The starting design was a 78-residue helical minibinder, modelled against a patch of strands and adjoining loops on profilin-1, an actin-binding protein from Artemisia vulgaris.

Target sequence: SWQTYVDDHLMCDIEGTGQHLTSAAIFGTDGTVWAKSASFPEFKPNEIDAIIKEFNEAGQLAPTGLFLGGAKYMVIQGEAGAVIRGKKGAGGICIKKTGQAMVFGIYDEPVAPGQCNMVVERLGDYLLDQGM

Starting binder sequence: MSRRERRRFEEEVARRREELRRRLEEAARGEGEFGERARFILEGIEDLDPDEFDLFVRNHPAYVRRVLRRGREEARRQ

Computed backbone of the complex, before any changes:
């Protein structure tokens, strides 16, 4: 189930470090929630729509920030149509898009950005390999 | 990347971050749209590691230049 992907592959212990993402979710590319961790922030539809728009045309969020659940992230990097990475203080967000899904990971210290990116993008790459 | 190459990269990033910080601080004094954008960028770059900083400036060069120019113009008119 999609909840199993969130629970077992996103919210899991990161590579034996004892560290975990703060929250995670999987959305369909149409903005519908497929699964989310209990900790995932309460989001607004327009926040998700803005993320979808960024995947369709990169550069939309750099001027204003990426908003999710009232938190504001500075977009530092993206692969057009594939990855958005944002920072807020020592924490941040990684969003990986596949053919049908968007995989979200949110982290705070002591989790490092690279750890979050690896976990999120690894699942996204797996889903792509499965035709999703 | 070798340890020597890594050290050189990190030193270059530190120099570029210091320079950008100073320019953003000037732009951030503006009371308009670009001053607000400069303050947003200034706050954001404080927590970036060297690789993240490099990616940010490489991905948004025209935007950053515009914020610096327009923010400075706003600040000087006040």
């Amino acid at each position: 189930s999609w909840q199993t992907y969130v629970d077992d592959h996103l919210m899991c212990d990161i590579e034996g470090t004892g560290q975990h993402l703060t929250s995670a979710a999987i959305f369909g590319t149409d903005g519908t929630v497929w699964a989310k961790s209990a900790s995932f922030p309460e989001f607004k539809p327009n926040e998700i729509d803005a993320i979808i728009k960024e995947f369709n045309e990169a550069g939309q969020l750099a001027p204003t920030g990426l908003f999710l659940g009232g938190a504001k992230y500075m977009v530092i990097q993206g692969e057009a149509g594939a990855v958005i990475r944002g920072k807020k203080g020592a924490g941040g967000i990684c969003i990986k898009k596949t053919g049908q899904a968007m995989v979200f990971g949110i982290y705070d210290e002591p989790v490092a950005p690279g750890q979050c990116n690896m976990v999120v993008e690894r699942l996204g790459d797996y889903l792509l390999d499965q035709g999703m | 990347m070798s340890r020597r190459e890594r050290r050189r990269f990190e030193e270059e990033v530190a120099r570029r971050r210091e320079e950008l910080r100073r320019r953003l601080e000037e732009a951030a004094r503006g009371e308009g749209e670009f001053g607000e954008r400069a303050r947003f960028i200034l706050e954001g770059i404080e927590d970036l590691d060297p690789d993240e900083f490099d990616l940010f400036v490489r991905n948004h060069p025209a935007y950053v230049r515009r914020v610096l120019r327009r923010g400075r113009e706003e600040a000087r008119r006040q």

From the binder's second helix, Phe40 rested on the target's Gly65, Lys72 and Met74. Binder residues Leu48, Glu52, Leu55 and Phe56 covered the strand surface around the target's Met74, Ile76, Gln77 and Lys87. The binder's Asn59 and His60 made hydrogen bonds to the strand backbone, while its Tyr63 met the target loop at Ala62 and Pro63.

All structures and binding outcomes described here were computed, and none was measured. Each design was made from, and compared with, the best one so far, called the reference.

The first design combined p.Glu52Arg and p.Leu55Trp in the third helix, where the glutamate had touched the target's Ile76 and Lys87, and the leucine its Gln77. The pair was computed to be strongly unfavorable. No reliable binding arrangement emerged. A positive charge near Lys87 or the bulk of tryptophan could have been responsible, but the two were not separated.

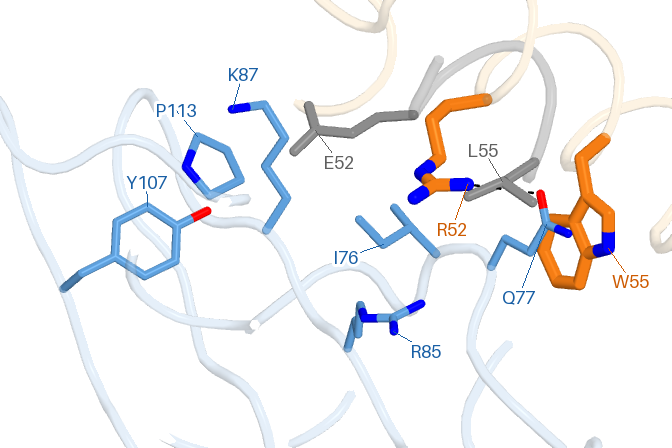
The p.Glu52Arg and p.Leu55Trp sites near target Ile76, Gln77 and Lys87, with old side chains gray, new ones orange and target residues blue. These views use one predicted model apiece and draw its polar contacts as dashes; a bond that most other predictions lack is treated as absent in the text.

Next, p.Leu55Met alone replaced the leucine lying against the target's Gln77. This was predicted to be helpful, and the design became the reference. Methionine kept that contact, and the binder's Arg37 now reached the target's Pro63. A flexible, unbranched side chain may have settled more easily against the strand.

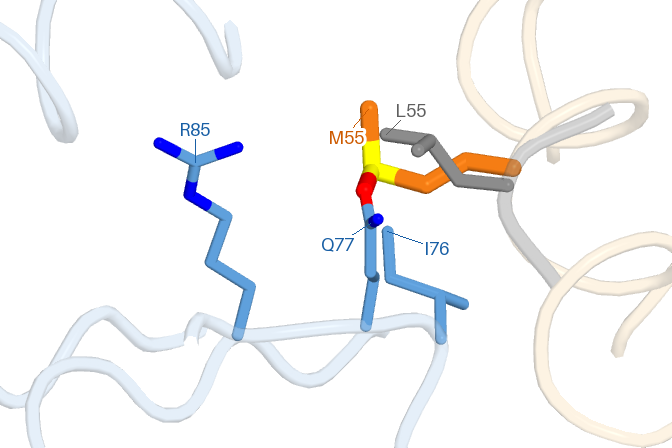
The p.Leu55Met replacement beside target Ile76, Gln77 and Arg85.

The replacement p.Glu52Asp shortened an acidic side chain that touched the target's Ile76, Lys87 and Pro113 in this reference. The prediction was that it would be very harmful. Aspartate retained only Ile76, and the binder's Leu48 lost the target's Met74. In this setting, the shorter side chain apparently could not reach the lysine.

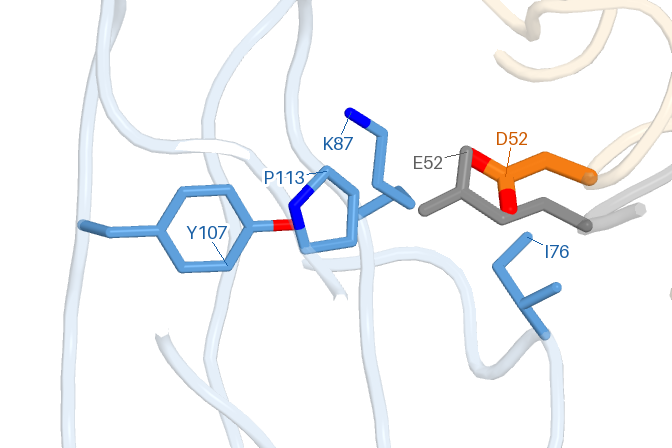
The p.Glu52Asp replacement among target Ile76, Lys87, Tyr107 and Pro113.

In the second helix, p.Arg37Met removed the charge from a residue resting on the target's Pro63. The change was computed to be unfavorable. Methionine still met the proline, the binder's Phe40 gained the target's Thr64, and Glu52 formed a salt bridge to the target's Lys87. However, the binder's Tyr63 lost its hydrogen bond to the Pro63 backbone, which may have outweighed those gains.

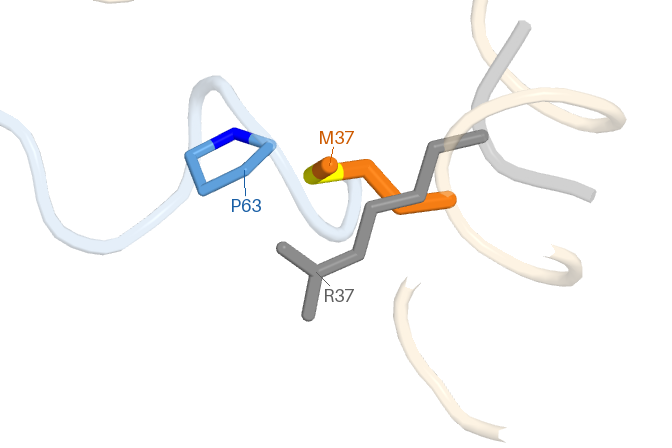
The p.Arg37Met replacement beside target Pro63.

Another design paired p.Arg37Met, again at the target's Pro63, with p.Glu31Arg, at a loop residue that had no lasting contact with the target. Together they were predicted to be harmful. Arg31 found no steady partner either, and the binder's Tyr63 lost both its hydrogen bond and its contact with the target's Ala62. Reversing a charge away from the interface evidently offered no rescue.

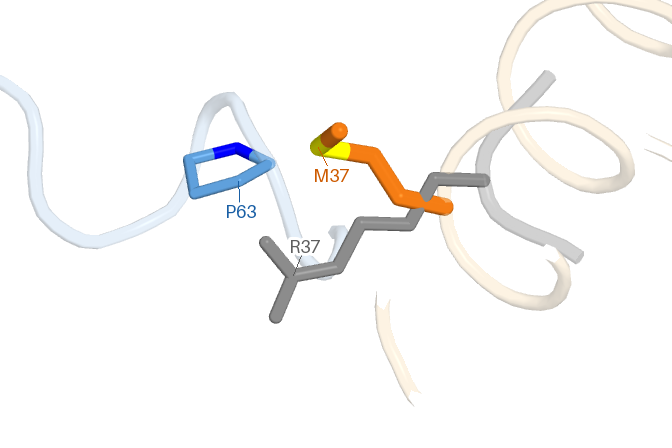
The p.Arg37Met replacement, from the design also carrying p.Glu31Arg, next to target Pro63.

The replacement p.Arg37Met was then joined by p.Tyr63Val. Both old residues had touched the target's Pro63, and the tyrosine had also contacted Ala62 and hydrogen-bonded to the loop backbone. This combination was computed to be highly favorable, and it became the reference.

Binder residues Met37, Phe40, Ile41 and Val63 now gathered around the proline, with Met37 and Phe40 also reaching the target's Thr64. The binder's Asp47 left the target's Gly89, and His60 gave up its backbone hydrogen bond. Since p.Arg37Met alone had been unfavorable, valine made the difference in this pairing, probably by leaving room for the second helix to close against the loop.

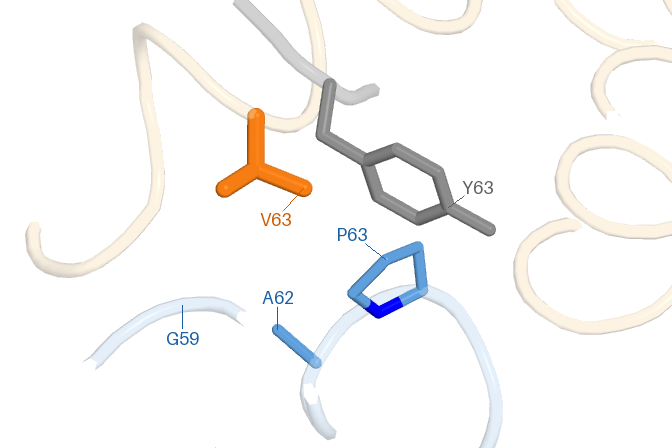
The p.Tyr63Val replacement near target Gly59, Ala62 and Pro63.

On this new background, p.Glu52Asp was tried again. The glutamate now touched the target's Ile76 and formed a salt bridge with Lys87. This time the replacement was predicted to be helpful, and it was carried forward into the reference.

Aspartate kept both interactions, and the binder's Met55 gained the target's Ile76. The binder's Asn59 and His60 formed hydrogen bonds to the backbone of Ile76 and Val75, respectively, although His60 lost its packing against those residues. The changes at the loop had perhaps repositioned the binder enough for a shorter acid to reach the lysine.

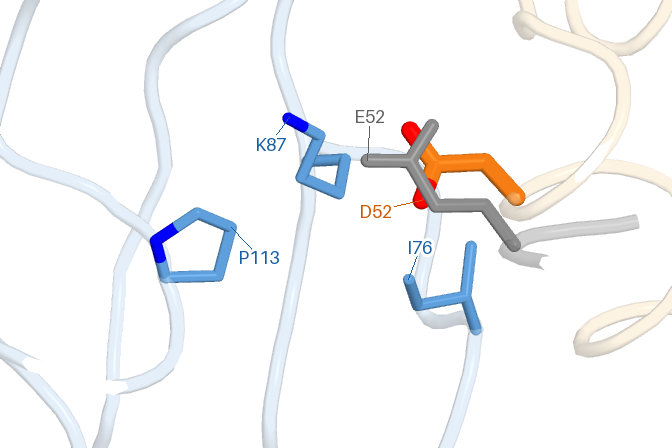
The p.Glu52Asp replacement facing target Ile76, Lys87 and Pro113.

With p.Met37Phe, an aromatic ring took the place of the methionine spanning the target's Pro63 and Thr64. The computed effect was strongly unfavorable. Phenylalanine touched the proline but not the threonine, suggesting that a rigid ring could not follow the loop as methionine had.

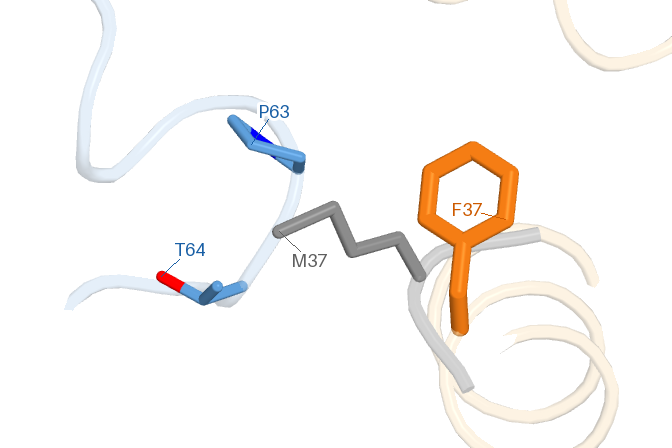
The p.Met37Phe replacement against target Pro63 and Thr64.

The following design carried p.Glu43Met and p.Phe56Leu. The glutamate had only grazed the target's Lys72, whereas the phenylalanine lay over Met74 and Ile76. The pair was predicted to be very harmful. Met43 made no steady contact, and Leu56 kept the old partners, but the binder's His60 lost its hydrogen bond to the target's Val75. Leucine may have filled the space less well, although the loss of an acid near Lys72 could also have mattered.

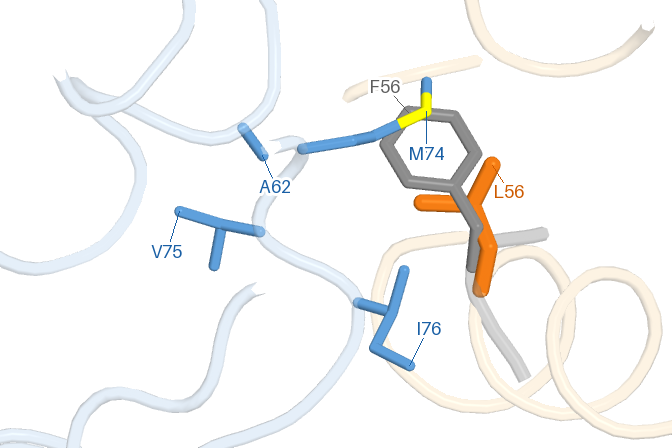
The p.Phe56Leu replacement near target Met74, Val75 and Ile76.

Two more positions changed together in p.Ile41Thr and p.His60Ile. The isoleucine had rested on the target's Pro63, and the histidine had touched Ala62 while hydrogen-bonding to the Val75 backbone. This design was computed to be markedly unfavorable. Thr41 merely brushed the target's Met74, Ile60 had no stable contact, and several neighboring contacts rearranged. Either the loss of nonpolar cover on the proline or the loss of a hydrogen-bonding side chain could have explained it.

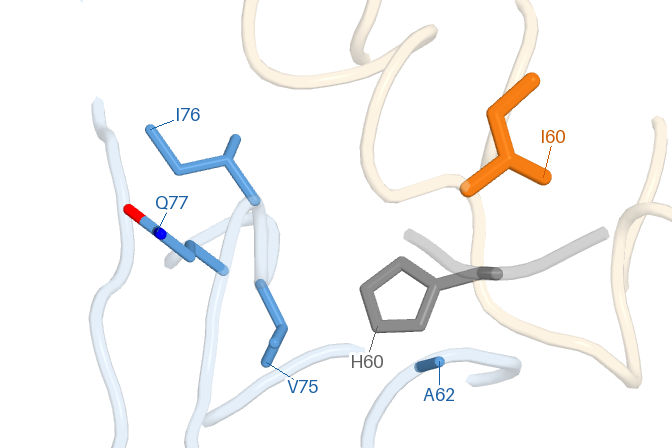
The p.His60Ile replacement near target Ala62, Val75 and Ile76.

The replacement p.Phe40Lys exchanged a ring that spanned the target's Pro63, Thr64, Gly65, Lys72 and Met74. It was predicted to be harmful. Lysine kept Thr64 and made a backbone hydrogen bond with Lys72, but let go of the rest, and the binder's Met37 slipped off Thr64. A slender, charged chain was probably a poor substitute for a broad nonpolar face.

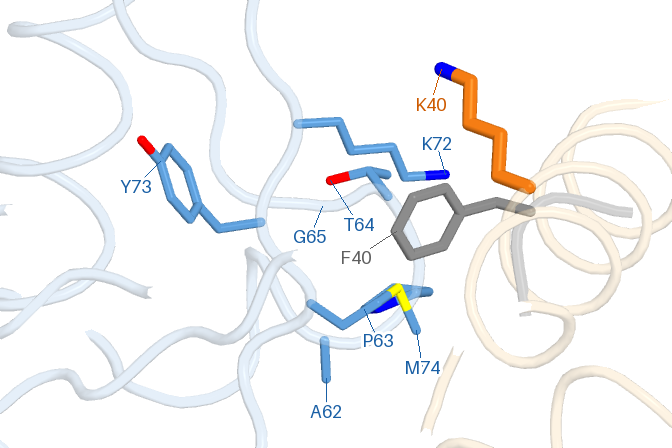
The p.Phe40Lys replacement among target Pro63, Thr64, Gly65, Lys72 and Met74.

With p.Val63Tyr, the binder's original tyrosine returned in place of the valine touching the target's Pro63. The reversal was computed to be strongly unfavorable. Tyrosine still met the proline, but the binder's Met37 lost the target's Thr64, and Asn59 lost its hydrogen bond to the target's Ile76. This single change supported the inference that a large ring here hindered the seating of other residues.

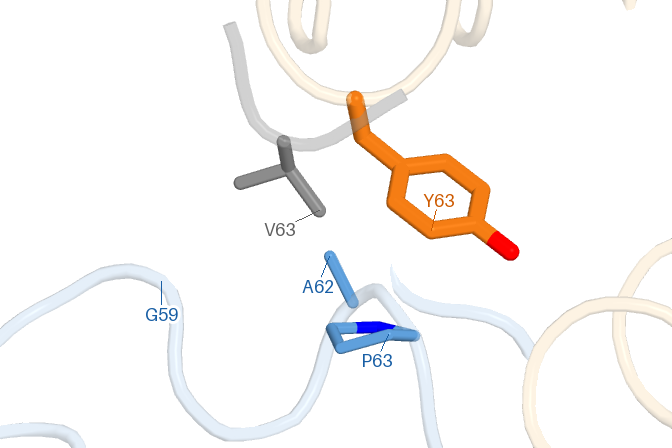
The p.Val63Tyr replacement beside target Gly59, Ala62 and Pro63.

At a second-helix glycine that scarcely reached the target's Met74, p.Gly44Trp introduced a large side chain. The predicted effect was harmful. Tryptophan lay against the target's Lys72 and Met74, and no contacts were lost elsewhere. The contacts therefore did not explain the result, though crowding was one possibility.

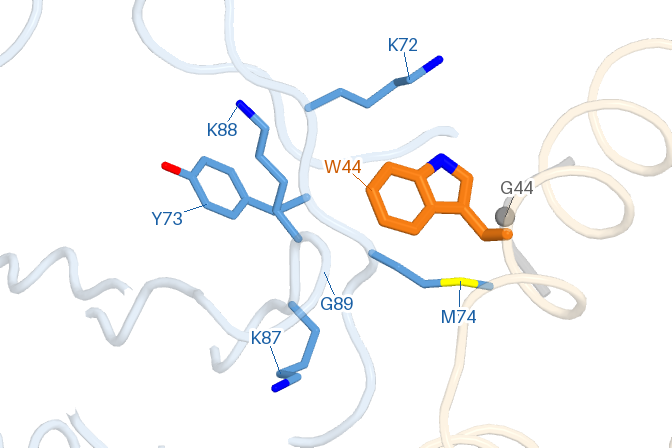
The p.Gly44Trp replacement near target Lys72, Met74 and Lys87.

The replacement p.Asp52Ser neutralized the residue that touched the target's Ile76 and paired with Lys87. It was computed to be unfavorable. Serine stayed against the lysine but lost both the salt bridge and Ile76, while contacts shifted along the interface, including the binder's Ile41 leaving the target's Pro63. Mere contact with the lysine seemed insufficient without an opposing charge.

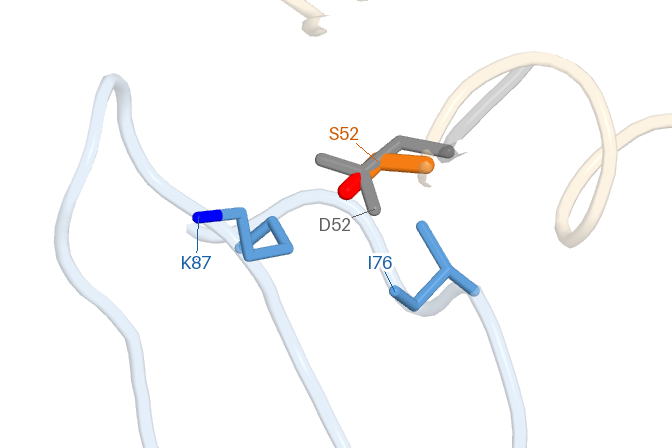
The p.Asp52Ser replacement next to target Ile76 and Lys87.

A further design combined p.Met55Pro with p.Val63Ser, where methionine had covered the target's Ile76 and Gln77, and valine its Pro63. Prediction marked the pair as very harmful. The binder could not be placed on the target with confidence. Proline tends to disrupt helices and serine offers little nonpolar surface, so either could have contributed.

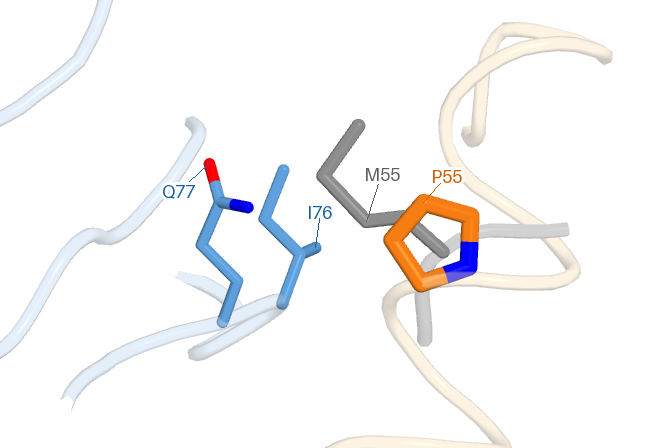
The p.Met55Pro replacement near target Ile76 and Gln77, with the variant laid onto the earlier design's pose.

The replacements p.Phe40Tyr and p.Val63Trp enlarged two residues that met the target's Pro63, the phenylalanine also extending across to Met74. They were computed to be strongly unfavorable together. Tyr40 gained a hydrogen bond to the backbone of the target's Gly65 but lost Met74, and Trp63 touched Ala62 as well as Pro63. Meanwhile, the binder's Met37 lost Thr64, Ile41 lost Pro63, and Asn59 lost its hydrogen bond. The resemblance to p.Val63Tyr suggested excess bulk at binder position 63, without excluding a cost from Tyr40.

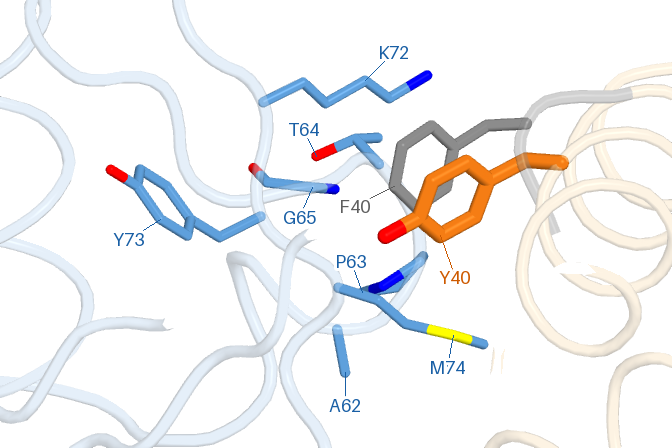
The p.Phe40Tyr replacement among target Pro63, Gly65, Lys72 and Met74.

The methionine against the target's Pro63 and Thr64 was next changed by p.Met37Tyr. This was predicted to be severely harmful. No dependable model of the complex resulted. Taken with the phenylalanine result, it suggested that aromatic rings fitted this position poorly.

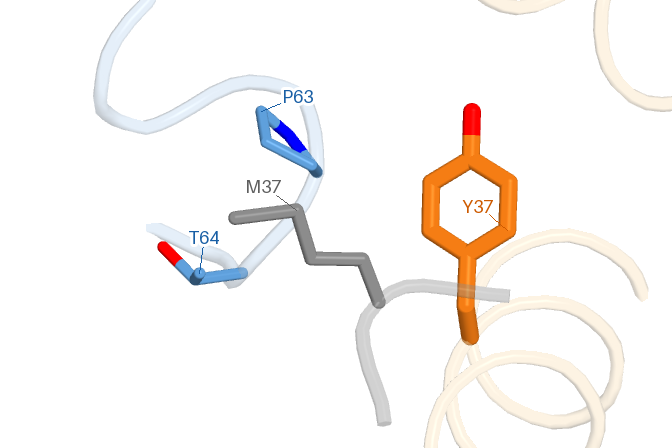
The p.Met37Tyr site beside target Pro63 and Thr64.

In p.Ile41Lys and p.Phe56Ile, the residues replaced had covered the target's Pro63 and its Met74 and Ile76, respectively. The outcome was computed to be highly unfavorable. Lys41 only skimmed the target's Ala62 and Met74, while Ile56 kept the phenylalanine's partners. The binder's fourth helix gained loop contacts, but Asn59 lost its hydrogen bond, and Met37 and Asp52 each lost some packing. A charge beside the nonpolar cluster or a smaller side chain over the strand could have unsettled the fit.

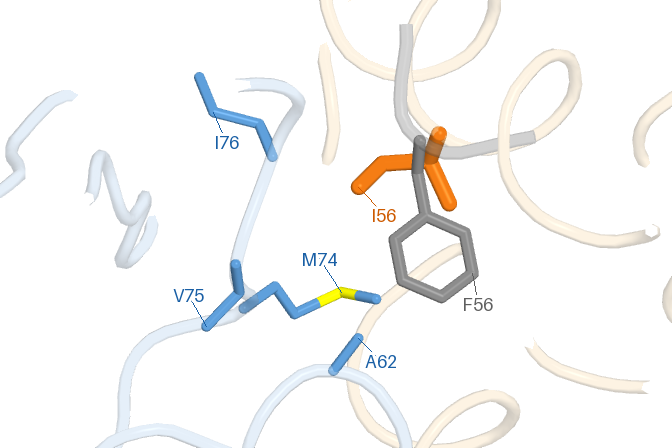
The p.Phe56Ile replacement near target Met74, Val75 and Ile76.

The replacement p.Asn59Leu removed an amide that hydrogen-bonded to the backbone of the target's Ile76 and lay against Gln77. It was predicted to be very harmful. Leucine kept the Gln77 contact but could not make the bond, and the binder's Met55 lost the target's Ile76. A similarly sized nonpolar group probably left the backbone without a polar partner.

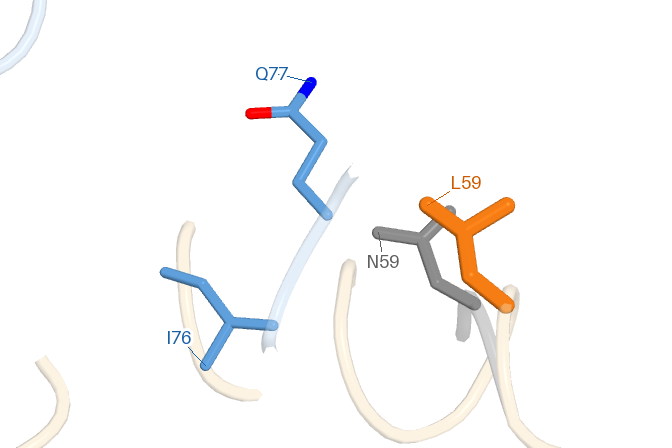
The p.Asn59Leu replacement beside target Ile76 and Gln77.

The best design overall was thus the one carrying p.Arg37Met, p.Glu52Asp, p.Leu55Met and p.Tyr63Val. It was computed to be far more favorable than the starting design, and its interface was predicted with confidence.

Final binder sequence: MSRRERRRFEEEVARRREELRRRLEEAARGEGEFGEMARFILEGIEDLDPDDFDMFVRNHPAVVRRVLRRGREEARRQ

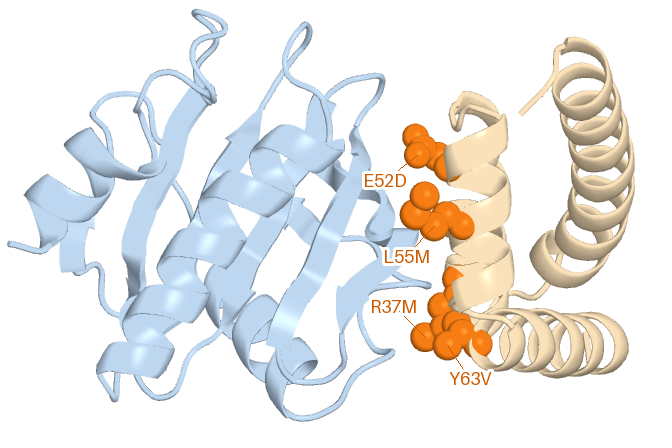
The whole final complex, with the target pale blue, the binder pale orange and the side chains that differ from the start as orange spheres.

At the target's loop, the predictions favored a close nonpolar enclosure of Pro63. This called for a compact valine at binder position 63, a flexible methionine at 37 in company with that valine, and a phenylalanine at 40 reaching across to the target's Met74. Along the strand, they favored methionine at binder position 55, against the target's Ile76 and Gln77, and polar side chains able to bond to the backbone, most clearly the binder's Asn59. Opposite the target's Lys87 they favored an acid at binder position 52, with aspartate preferred only once the loop contacts had been remodelled.

The binder's Ile41, Phe56 and His60 also appeared worth keeping, although each was changed only alongside another residue, and Leu48 contributed nonpolar contacts but was never varied. The predictions argued against aromatic rings at binder positions 37 and 63, tryptophan at 44, lysine at 40, and giving up either the salt bridge at 52 or the hydrogen bond at 59.